User: The target is a DNA breaking-rejoining protein from Edwardsiella, or possibly one domain of it, and the binder is a nanobody.

Target sequence: MPEYFAFFIKAKKQSGQQDMLFCCQADSVRVAYSQLYRALTASALHLDDYFTPRRTPLPIGIKLPAEGKLDRAFCRRYHLVGDRWLKRPRPVC

Starting nanobody: QVQLVESGGGLVQAGGSLRLSCAASRRLNPDSVMAWFRQAPGKEREFVAKIVWSSGSTTYGDSVKGRFTISRDKGKNTVYLQMDSLKPEDTAVYYCAAIDFDITEDSMSFKTYWGQGTQVTVSS

A model of the two together, with the target as the first chain:
Amino acid sequence: MPEYFAFFIKAKKQSGQQDMLFCCQADSVRVAYSQLYRALTASALHLDDYFTPRRTPLPIGIKLPAEGKLDRAFCRRYHLVGDRWLKRPRPVC
Amino acid sequence: QVQLVESGGGLVQAGGSLRLSCAASRRLNPDSVMAWFRQAPGKEREFVAKIVWSSGSTTYGDSVKGRFTISRDKGKNTVYLQMDSLKPEDTAVYYCAAIDFDITEDSMSFKTYWGQGTQVTVSS
Repeated sequence: MPEYFAFFIKAKKQSGQQDMLFCCQADSVRVAYSQLYRALTASALHLDDYFTPRRTPLPIGIKLPAEGKLDRAFCRRYHLVGDRWLKRPRPVC
Repeated sequence: QVQLVESGGGLVQAGGSLRLSCAASRRLNPDSVMAWFRQAPGKEREFVAKIVWSSGSTTYGDSVKGRFTISRDKGKNTVYLQMDSLKPEDTAVYYCAAIDFDITEDSMSFKTYWGQGTQVTVSS
């Protein structure tokens, strides 16, 4: 029975790149990592700009981004605090 | 842990061709990806081409598609970039990269090794 997996790909601070989330369905975590590998190797990304992917809890109560894609829009709106995805605060003085 | 040595750069007239080589110091893992990037003065490093070591599957940047060809010789641990129909805007330092993936039953990591770069200059 397939499970949902989420992986957080954090950009190194000095890179100027945007963090990404990769979501997929797979029968195992190993198959999920194989899907992530294919997405990363098919991309034009400077992988040196990013930290090692981290498996994260699924966003609870939040619409998941499209499966099988390295998604930046989600990470512009949400950030991971402990084990929970939270909406980013808007900067206000 | 992996040393990369680039060669084949130089000066060439527009419309000409060059072939870059990049030799790795050891046998690459099957999951490895070899890539070429380039950087012109005052610009960010730009993706040029990559090849998955085991399968030979290739990806190209839009600016070089149809003109550049990446290939590999697994026996020599070497990747090549054939550059045809060169334009002055192809002038840059070209960097070889090896992306070493380590995928286990329950984890993934990757590390990038860079060559020193080789200068390609295309005159009009």

Where do they meet?

Advisor: On a mostly helical surface, where target Tyr33, Leu36, Tyr37, Leu40, Leu47 and Pro53 offer hydrophobic packing to the nanobody's third binding loop, CDR3. CDR1 and CDR2 lie near target Tyr37 and Thr41, and the framework meets target Ala44, His46 and Asp48. Numbering is sequential along each chain, with no antibody scheme. All structures and binding effects here are predictions, not measurements, and may be mistaken.

User: What happens with Asp31→Pro, Ser107→Thr and Phe110→Asn in the nanobody?

Advisor: Predicted affinity falls sharply, and no reliable complex emerges. In the starting design, Phe110 rests against target Leu40, Leu47 and Pro53, a patch that small, polar asparagine probably covers poorly. Proline could also disturb the backbone hydrogen bond from position 31 to target Tyr37.

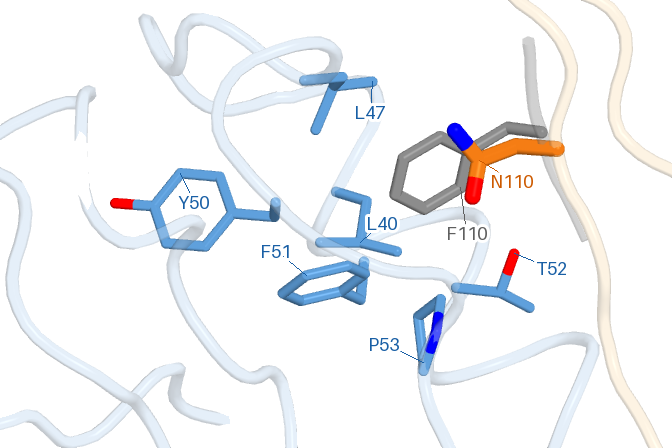
Phe110→Asn near target Leu40, Leu47 and Pro53, with the old side chain gray, the new one orange and target residues blue. In every panel, a dashed line is a polar contact in that particular model; the discussion ignores those that don't recur across predictions.

User: How about Asp106→Ala with Ser109→Trp?

Advisor: Predicted affinity is essentially unchanged. In CDR3, Ala106 gains a backbone hydrogen bond to target Tyr33, and Trp109 lies against target Thr52 as serine does. Met108 picks up target Pro53, but framework Trp114 loses its hydrogen bond to target Asp48. These changes may cancel, and neither mutation is kept.

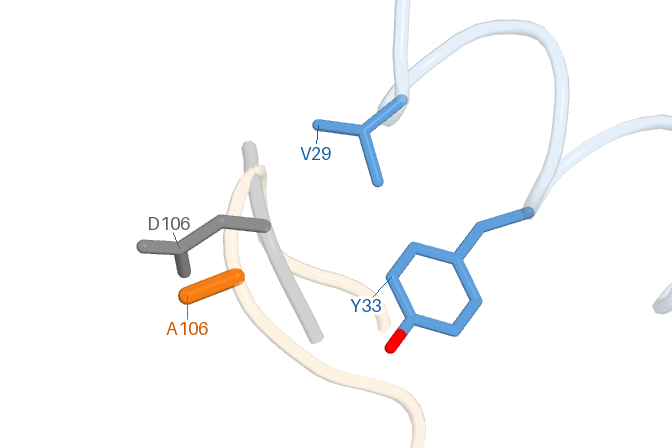
Asp106→Ala beside target Val29 and Tyr33.

User: And Val33→Ala, Lys50→Leu and Thr112→Arg?

Advisor: This mutant ranks far worse and cannot be placed with confidence. In the current lead, Val33 touches target Thr41, Thr112 touches target Asp48, and Lys50 in CDR2 hydrogen-bonds to the backbone of target Thr41 and Ser43. Leucine's side chain cannot make such bonds, though any of the mutations could be responsible.

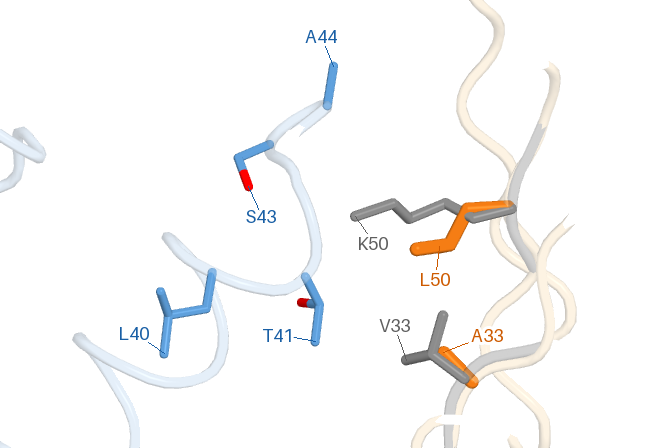
Lys50→Leu and Val33→Ala, overlaid on the earlier pose, near target Thr41 and Ser43.

User: What does Lys50→Tyr with Thr112→Asn do?

Advisor: The predicted effect is strongly negative, with no dependable pose to inspect. A rigid ring may fit poorly where flexible lysine reaches the target backbone, but the change beside target Asp48 could also contribute.

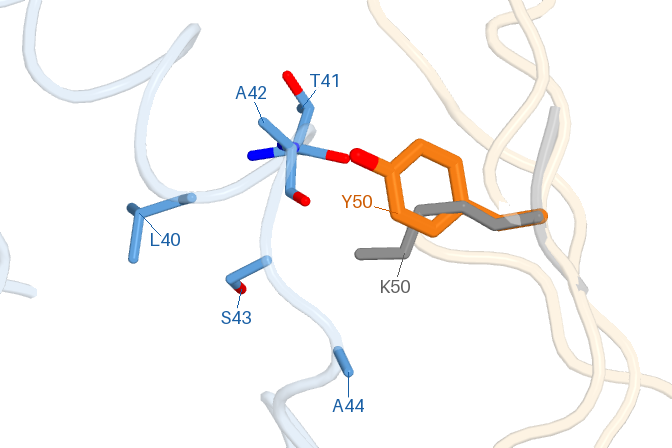
Lys50→Tyr, overlaid on the earlier pose, beside target Thr41, Ala42 and Ser43.

User: What about Thr59→Ser and Ser107→Arg?

Advisor: The mutant ranks about the same and is not carried forward. Thr59 in CDR2 only grazes target Thr41 and Ala42, and serine has no lasting contact. Position 107 brushes target Tyr33 with either side chain, so little seems to be at stake.

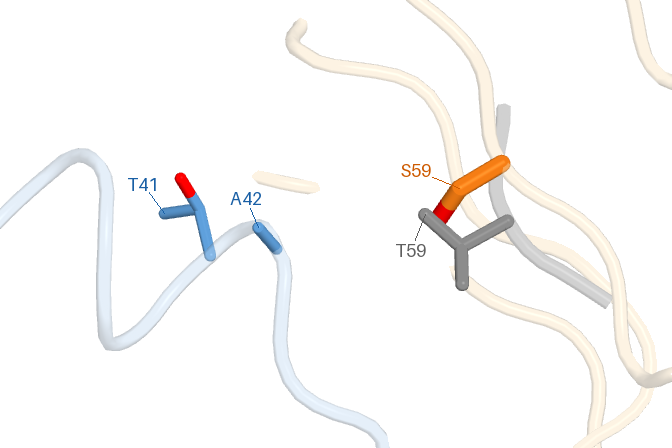
Thr59→Ser near target Thr41 and Ala42.

User: How do Val33→Gln, Lys50→Tyr and Val52→Gln fare?

Advisor: Predicted affinity is much lower, and the binding arrangement is uncertain. The original residues all lie around target Thr41. Longer, polar glutamines and a bulky tyrosine may crowd that spot while sacrificing lysine's hydrogen bonds.

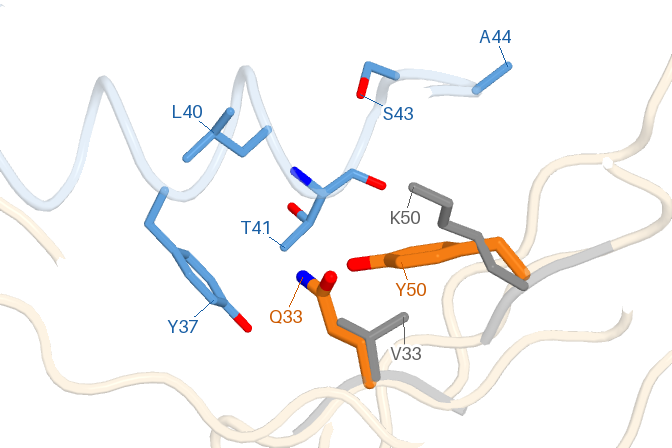
Lys50→Tyr and Val33→Gln, superimposed on the earlier pose, near target Tyr37, Thr41 and Ser43.

User: And Lys50→Glu with Ser107→Asp?

Advisor: It is predicted to bind far worse, with no convincing placement. Lysine can donate hydrogen bonds to the backbone oxygens of target Thr41 and Ser43, whereas glutamate cannot. That is a plausible cause, although the added charge near target Tyr33 is not tested separately.

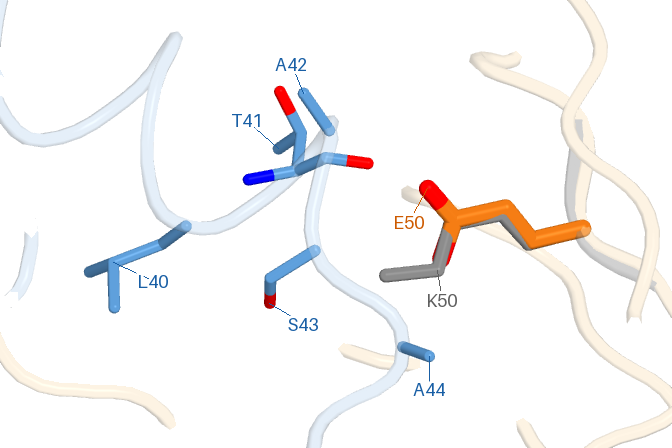
Lys50→Glu, superimposed on the earlier pose, beside target Thr41 and Ser43.

User: What comes of Lys50→Tyr, Glu105→Gln and Asp106→Tyr?

Advisor: Predicted affinity falls, so the starting design remains the current lead. Tyr50 hydrogen-bonds to the target backbone at Leu45 instead of Thr41 and Ser43. Gln105 gives up the salt bridge to target Arg30 and merely skims target Val29. A new backbone hydrogen bond from Tyr106 to target Tyr33 apparently fails to compensate.

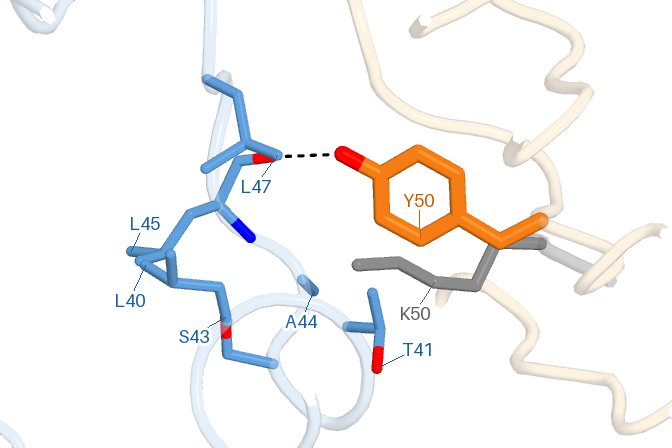
Lys50→Tyr among target Thr41, Ser43 and Leu45.

User: What about Val52→Leu with Phe110→Trp?

Advisor: Predicted affinity rises, and this mutant becomes the current lead. Trp110 keeps phenylalanine's packing against target Leu40, Leu47 and Pro53, adds target Thr52, and hydrogen-bonds to the backbone of target Leu47. Tryptophan's larger ring system and NH donor seem to suit this patch. Leu52 also settles against target Thr41, which valine hardly reaches, and Met108 gains target Pro53, so neither mutation earns sole credit.

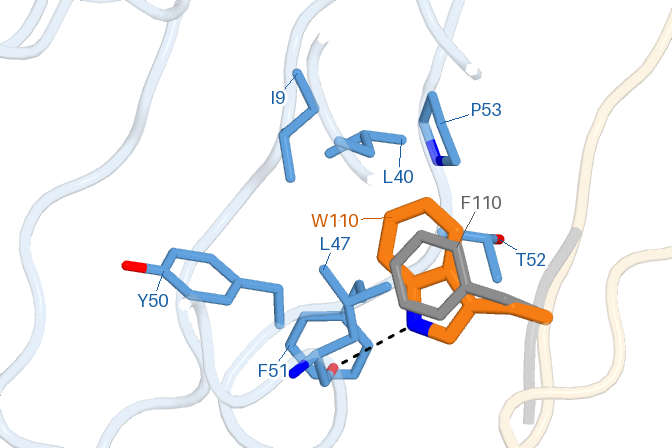
Phe110→Trp among target Leu40, Leu47, Thr52 and Pro53.

User: How do Ser32→Ile, Ile103→Glu and Ser109→Thr do on that background?

Advisor: The mutant ranks far worse and yields no trustworthy complex. Ile103 in CDR3 leans on target Tyr37, and a charged glutamate is probably a poor partner for that ring. Ser32 has no stable contact and Ser109 touches target Thr52, but their replacements may matter too.

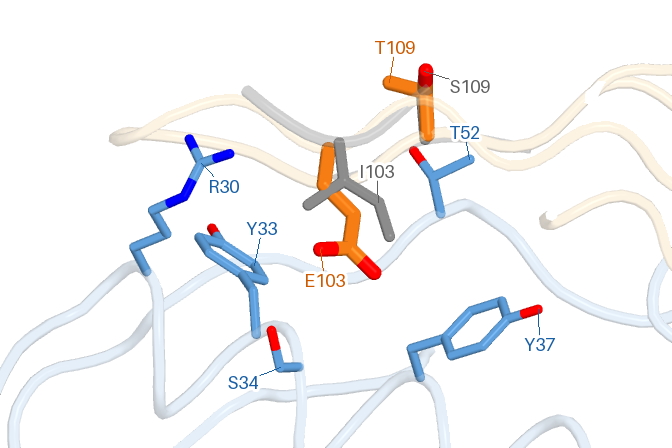
Ile103→Glu and Ser109→Thr, overlaid on the earlier pose, near target Tyr37 and Thr52.

User: And Ile99→Leu, Ser107→Asp and Ser109→Phe?

Advisor: Predicted affinity drops steeply. Leu99 still meets target Leu47, Asp107 still brushes target Tyr33, and Phe109 loosens the contact with target Thr52. Ile103 and Trp110 even gain packing, against target Tyr33 and Phe51 respectively. The contacts do not explain so large a loss.

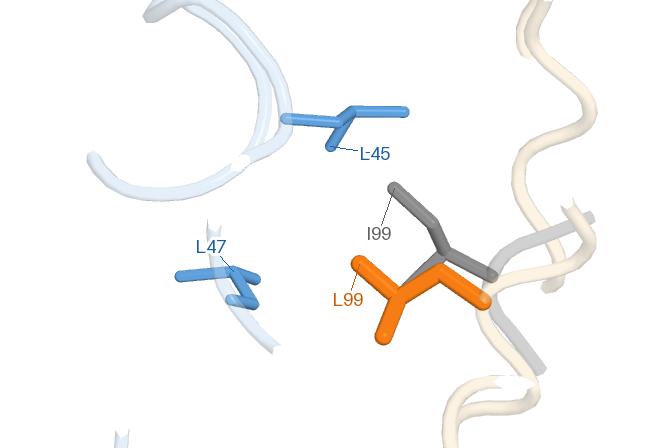
Ile99→Leu beside target Leu45 and Leu47.

User: What happens with Asp31→Ile, Val33→Asn and Ile103→Gln?

Advisor: The predicted effect is large and negative. Ile31 and Asn33 preserve the CDR1 contacts with target Tyr37 and Thr41, and Trp110 gains target Tyr50. Gln103, however, leaves target Tyr37 to lie against target Tyr33 and hydrogen-bond to target Ser34. Losing hydrophobic cover on target Tyr37 may outweigh those gains.

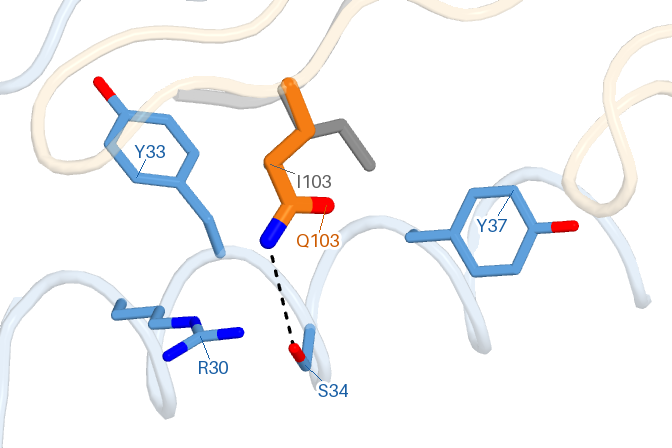
Ile103→Gln near target Tyr33, Ser34 and Tyr37.

User: How about Ile103→His with Trp110→Tyr?

Advisor: This mutant is predicted to bind much worse, and its position on the target is unresolved. Histidine is more polar than the isoleucine facing target Tyr37, while tyrosine may not reproduce tryptophan's broad packing or its bond to the backbone of target Leu47. Both sites could suffer.

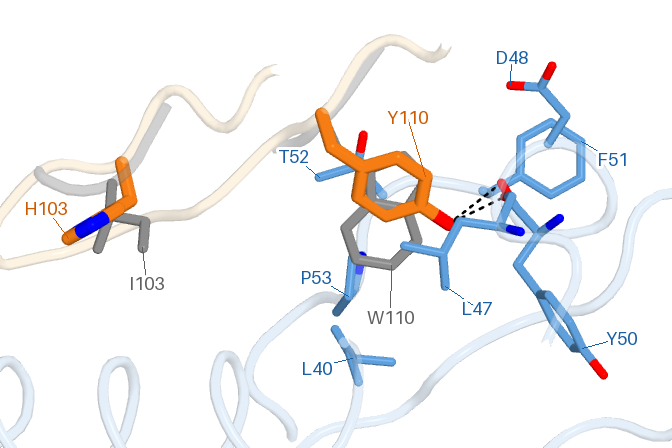
Trp110→Tyr and Ile103→His, with target Leu40, Leu47, Thr52 and Pro53.

User: And Asp31→Tyr with Ser107→Glu?

Advisor: Predicted affinity holds about level, and the current lead stays. Tyr31 keeps both the packing and the backbone hydrogen bond with target Tyr37, and a backbone bond can survive a change of side chain. Glu107, like serine, only skims target Tyr33.

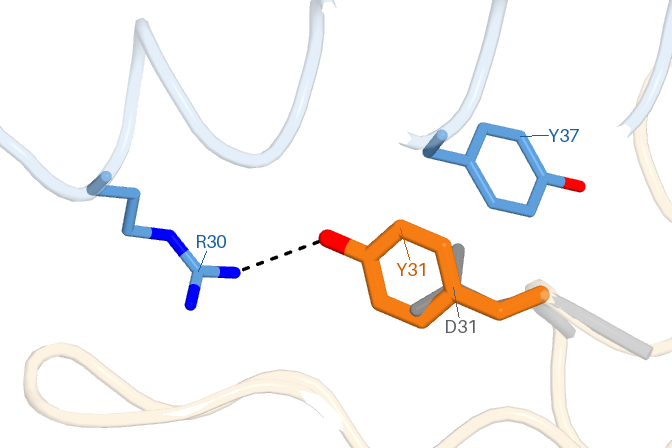
Asp31→Tyr near target Arg30 and Tyr37.

User: What do Ser32→Trp, Lys50→Asn and Ile103→Trp do?

Advisor: Predicted affinity is higher, and all three mutations join the current lead. Where isoleucine meets target Tyr37, Trp103 spreads across target Tyr33, Ser34 and Tyr37, plausibly covering the helix better. Asn50, whose amide can donate hydrogen bonds, retains the bond to the backbone of target Thr41, though not lysine's contacts with target Ala42 and Ser43. Trp32 makes a glancing new contact with target Tyr37.

Other residues adjust. Val33 shifts from target Thr41 to Tyr37, Leu52 also reaches that tyrosine, and Thr59 hydrogen-bonds to the backbone of target Thr41. Ser109 and Thr112 lose their packing against target Thr52 and Asp48. The gain cannot be assigned to any one mutation.

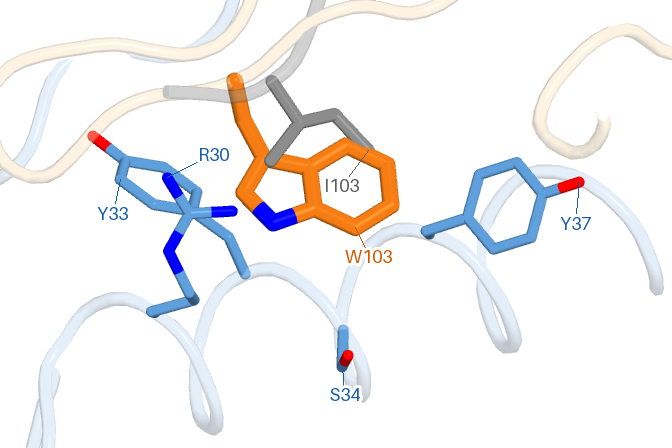
Ile103→Trp beside target Tyr33, Ser34 and Tyr37.

User: What about Asp31→Thr, Leu52→Ile and Trp103→Phe?

Advisor: The predicted effect is neutral, so none is kept. Thr31 retains the backbone bond to target Tyr37, and Ile52 still meets target Tyr37 and Thr41. Phe103 loses target Ser34 but spans target Tyr33 and Tyr37, suggesting that a smaller hydrophobic ring can serve here.

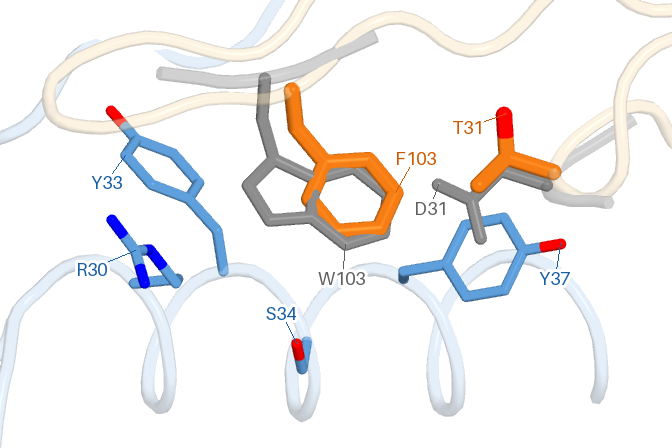
Trp103→Phe and Asp31→Thr near target Tyr33, Ser34 and Tyr37.

User: How do Trp32→Arg, Ser107→Ile and Trp110→Tyr fare?

Advisor: The mutant ranks worse and adopts a different pose. Tyr110 lies against target Tyr37 and Leu47, without tryptophan's hydrogen bond or its contacts with target Leu40, Thr52 and Pro53. Positions 32 and 107 lose their faint contacts. Position 110 seems the likeliest cause, but the shifted pose blurs the comparison.

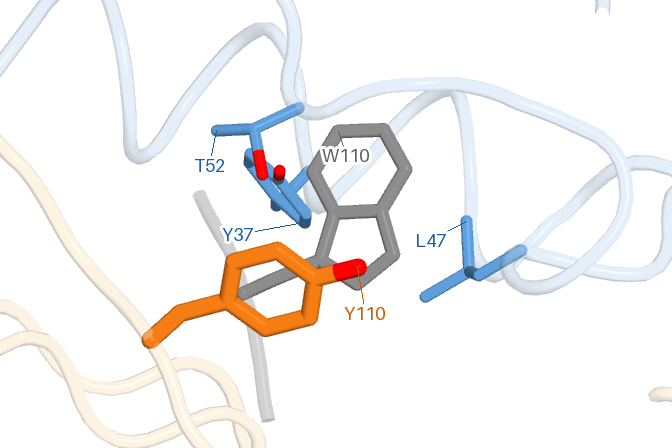
Trp110→Tyr, with the old binder overlaid on the new pose, near target Tyr37, Leu47 and Thr52.

User: And Val33→Thr, Trp103→Phe and Met108→Ile?

Advisor: Predicted affinity is far lower. Packing thins widely: Ile108 loses target Leu36, Phe103 keeps only target Tyr37, and Thr33 just grazes target Tyr37 and Thr41. Leu52 and Ile99 also lose their packing with target Tyr37 and Leu47, respectively. Since Phe103 is tolerated in another mutant, suspicion falls on polar Thr33 or on branched Ile108, which lacks methionine's reach.

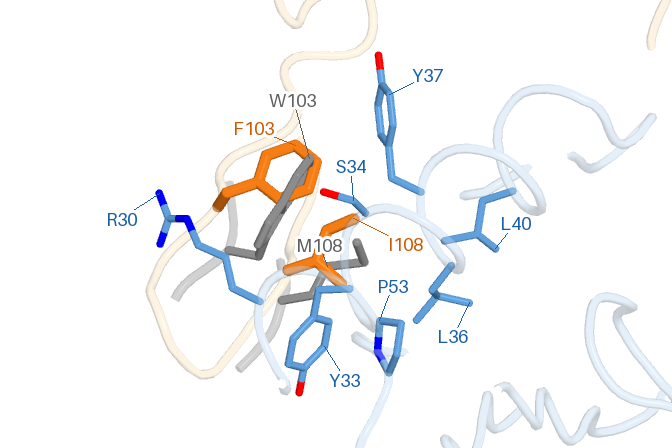
Met108→Ile and Trp103→Phe among target Tyr33, Leu36, Tyr37 and Pro53.

User: What does Asp31→Glu with Met108→Asp do?

Advisor: It is predicted to bind far worse, with no reliable pose. Met108 nestles among target Tyr33, Leu36, Tyr37 and Pro53, where burying a short, charged aspartate should be costly. Position 31 accepts tyrosine and threonine in other mutants, which makes Asp108 the more probable cause.

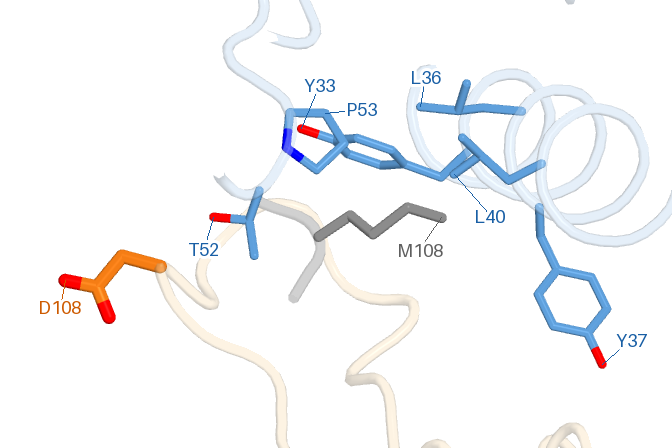
Met108→Asp, overlaid on the earlier pose, among target Tyr33, Leu36, Tyr37 and Pro53.

User: Which design ranks best overall?

Advisor: The one carrying Ser32→Trp, Lys50→Asn, Val52→Leu, Ile103→Trp and Phe110→Trp. It is predicted to bind far better than the starting nanobody, and its interface is modelled with confidence.

Its sequence: QVQLVESGGGLVQAGGSLRLSCAASRRLNPDWVMAWFRQAPGKEREFVANILWSSGSTTYGDSVKGRFTISRDKGKNTVYLQMDSLKPEDTAVYYCAAIDFDWTEDSMSWKTYWGQGTQVTVSS

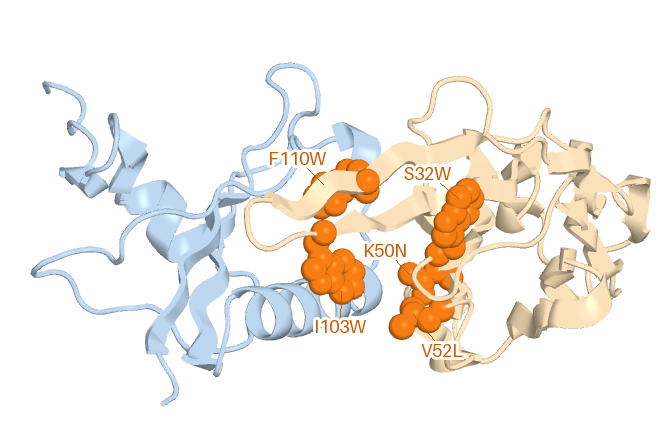
The whole final complex, with the target pale blue, the nanobody pale orange and side chains that differ from the start as orange spheres.

User: So what does this target want from a binder?

Advisor: The predictions favor broad hydrophobic coverage from CDR3. That means tryptophan at 110, packing around target Leu40, Leu47 and Pro53 while bonding to the target backbone; tryptophan or phenylalanine at 103, across target Tyr33 and Tyr37; and flexible methionine at 108, reaching target Leu36. Ile99 and Phe101 complete that surface, and framework Phe37, Arg45 and Trp114 meet target His46, though of these only Ile99 is ever varied.

Around target Thr41, they favor a hydrogen-bond donor such as asparagine or lysine at 50, leucine or isoleucine at 52, and valine nearby at 33. Position 31 is more permissive, as is 107, although both mutants with aspartate at 107 rank far worse.

They disfavor glutamate, glutamine or histidine at 103, aspartate or isoleucine at 108, asparagine or tyrosine at 110, and leucine, tyrosine or glutamate at 50. Because every mutant combines mutations, each preference is an inference, but the predicted pattern is to keep the target's hydrophobic surface covered and the backbone of its Thr41 hydrogen-bonded.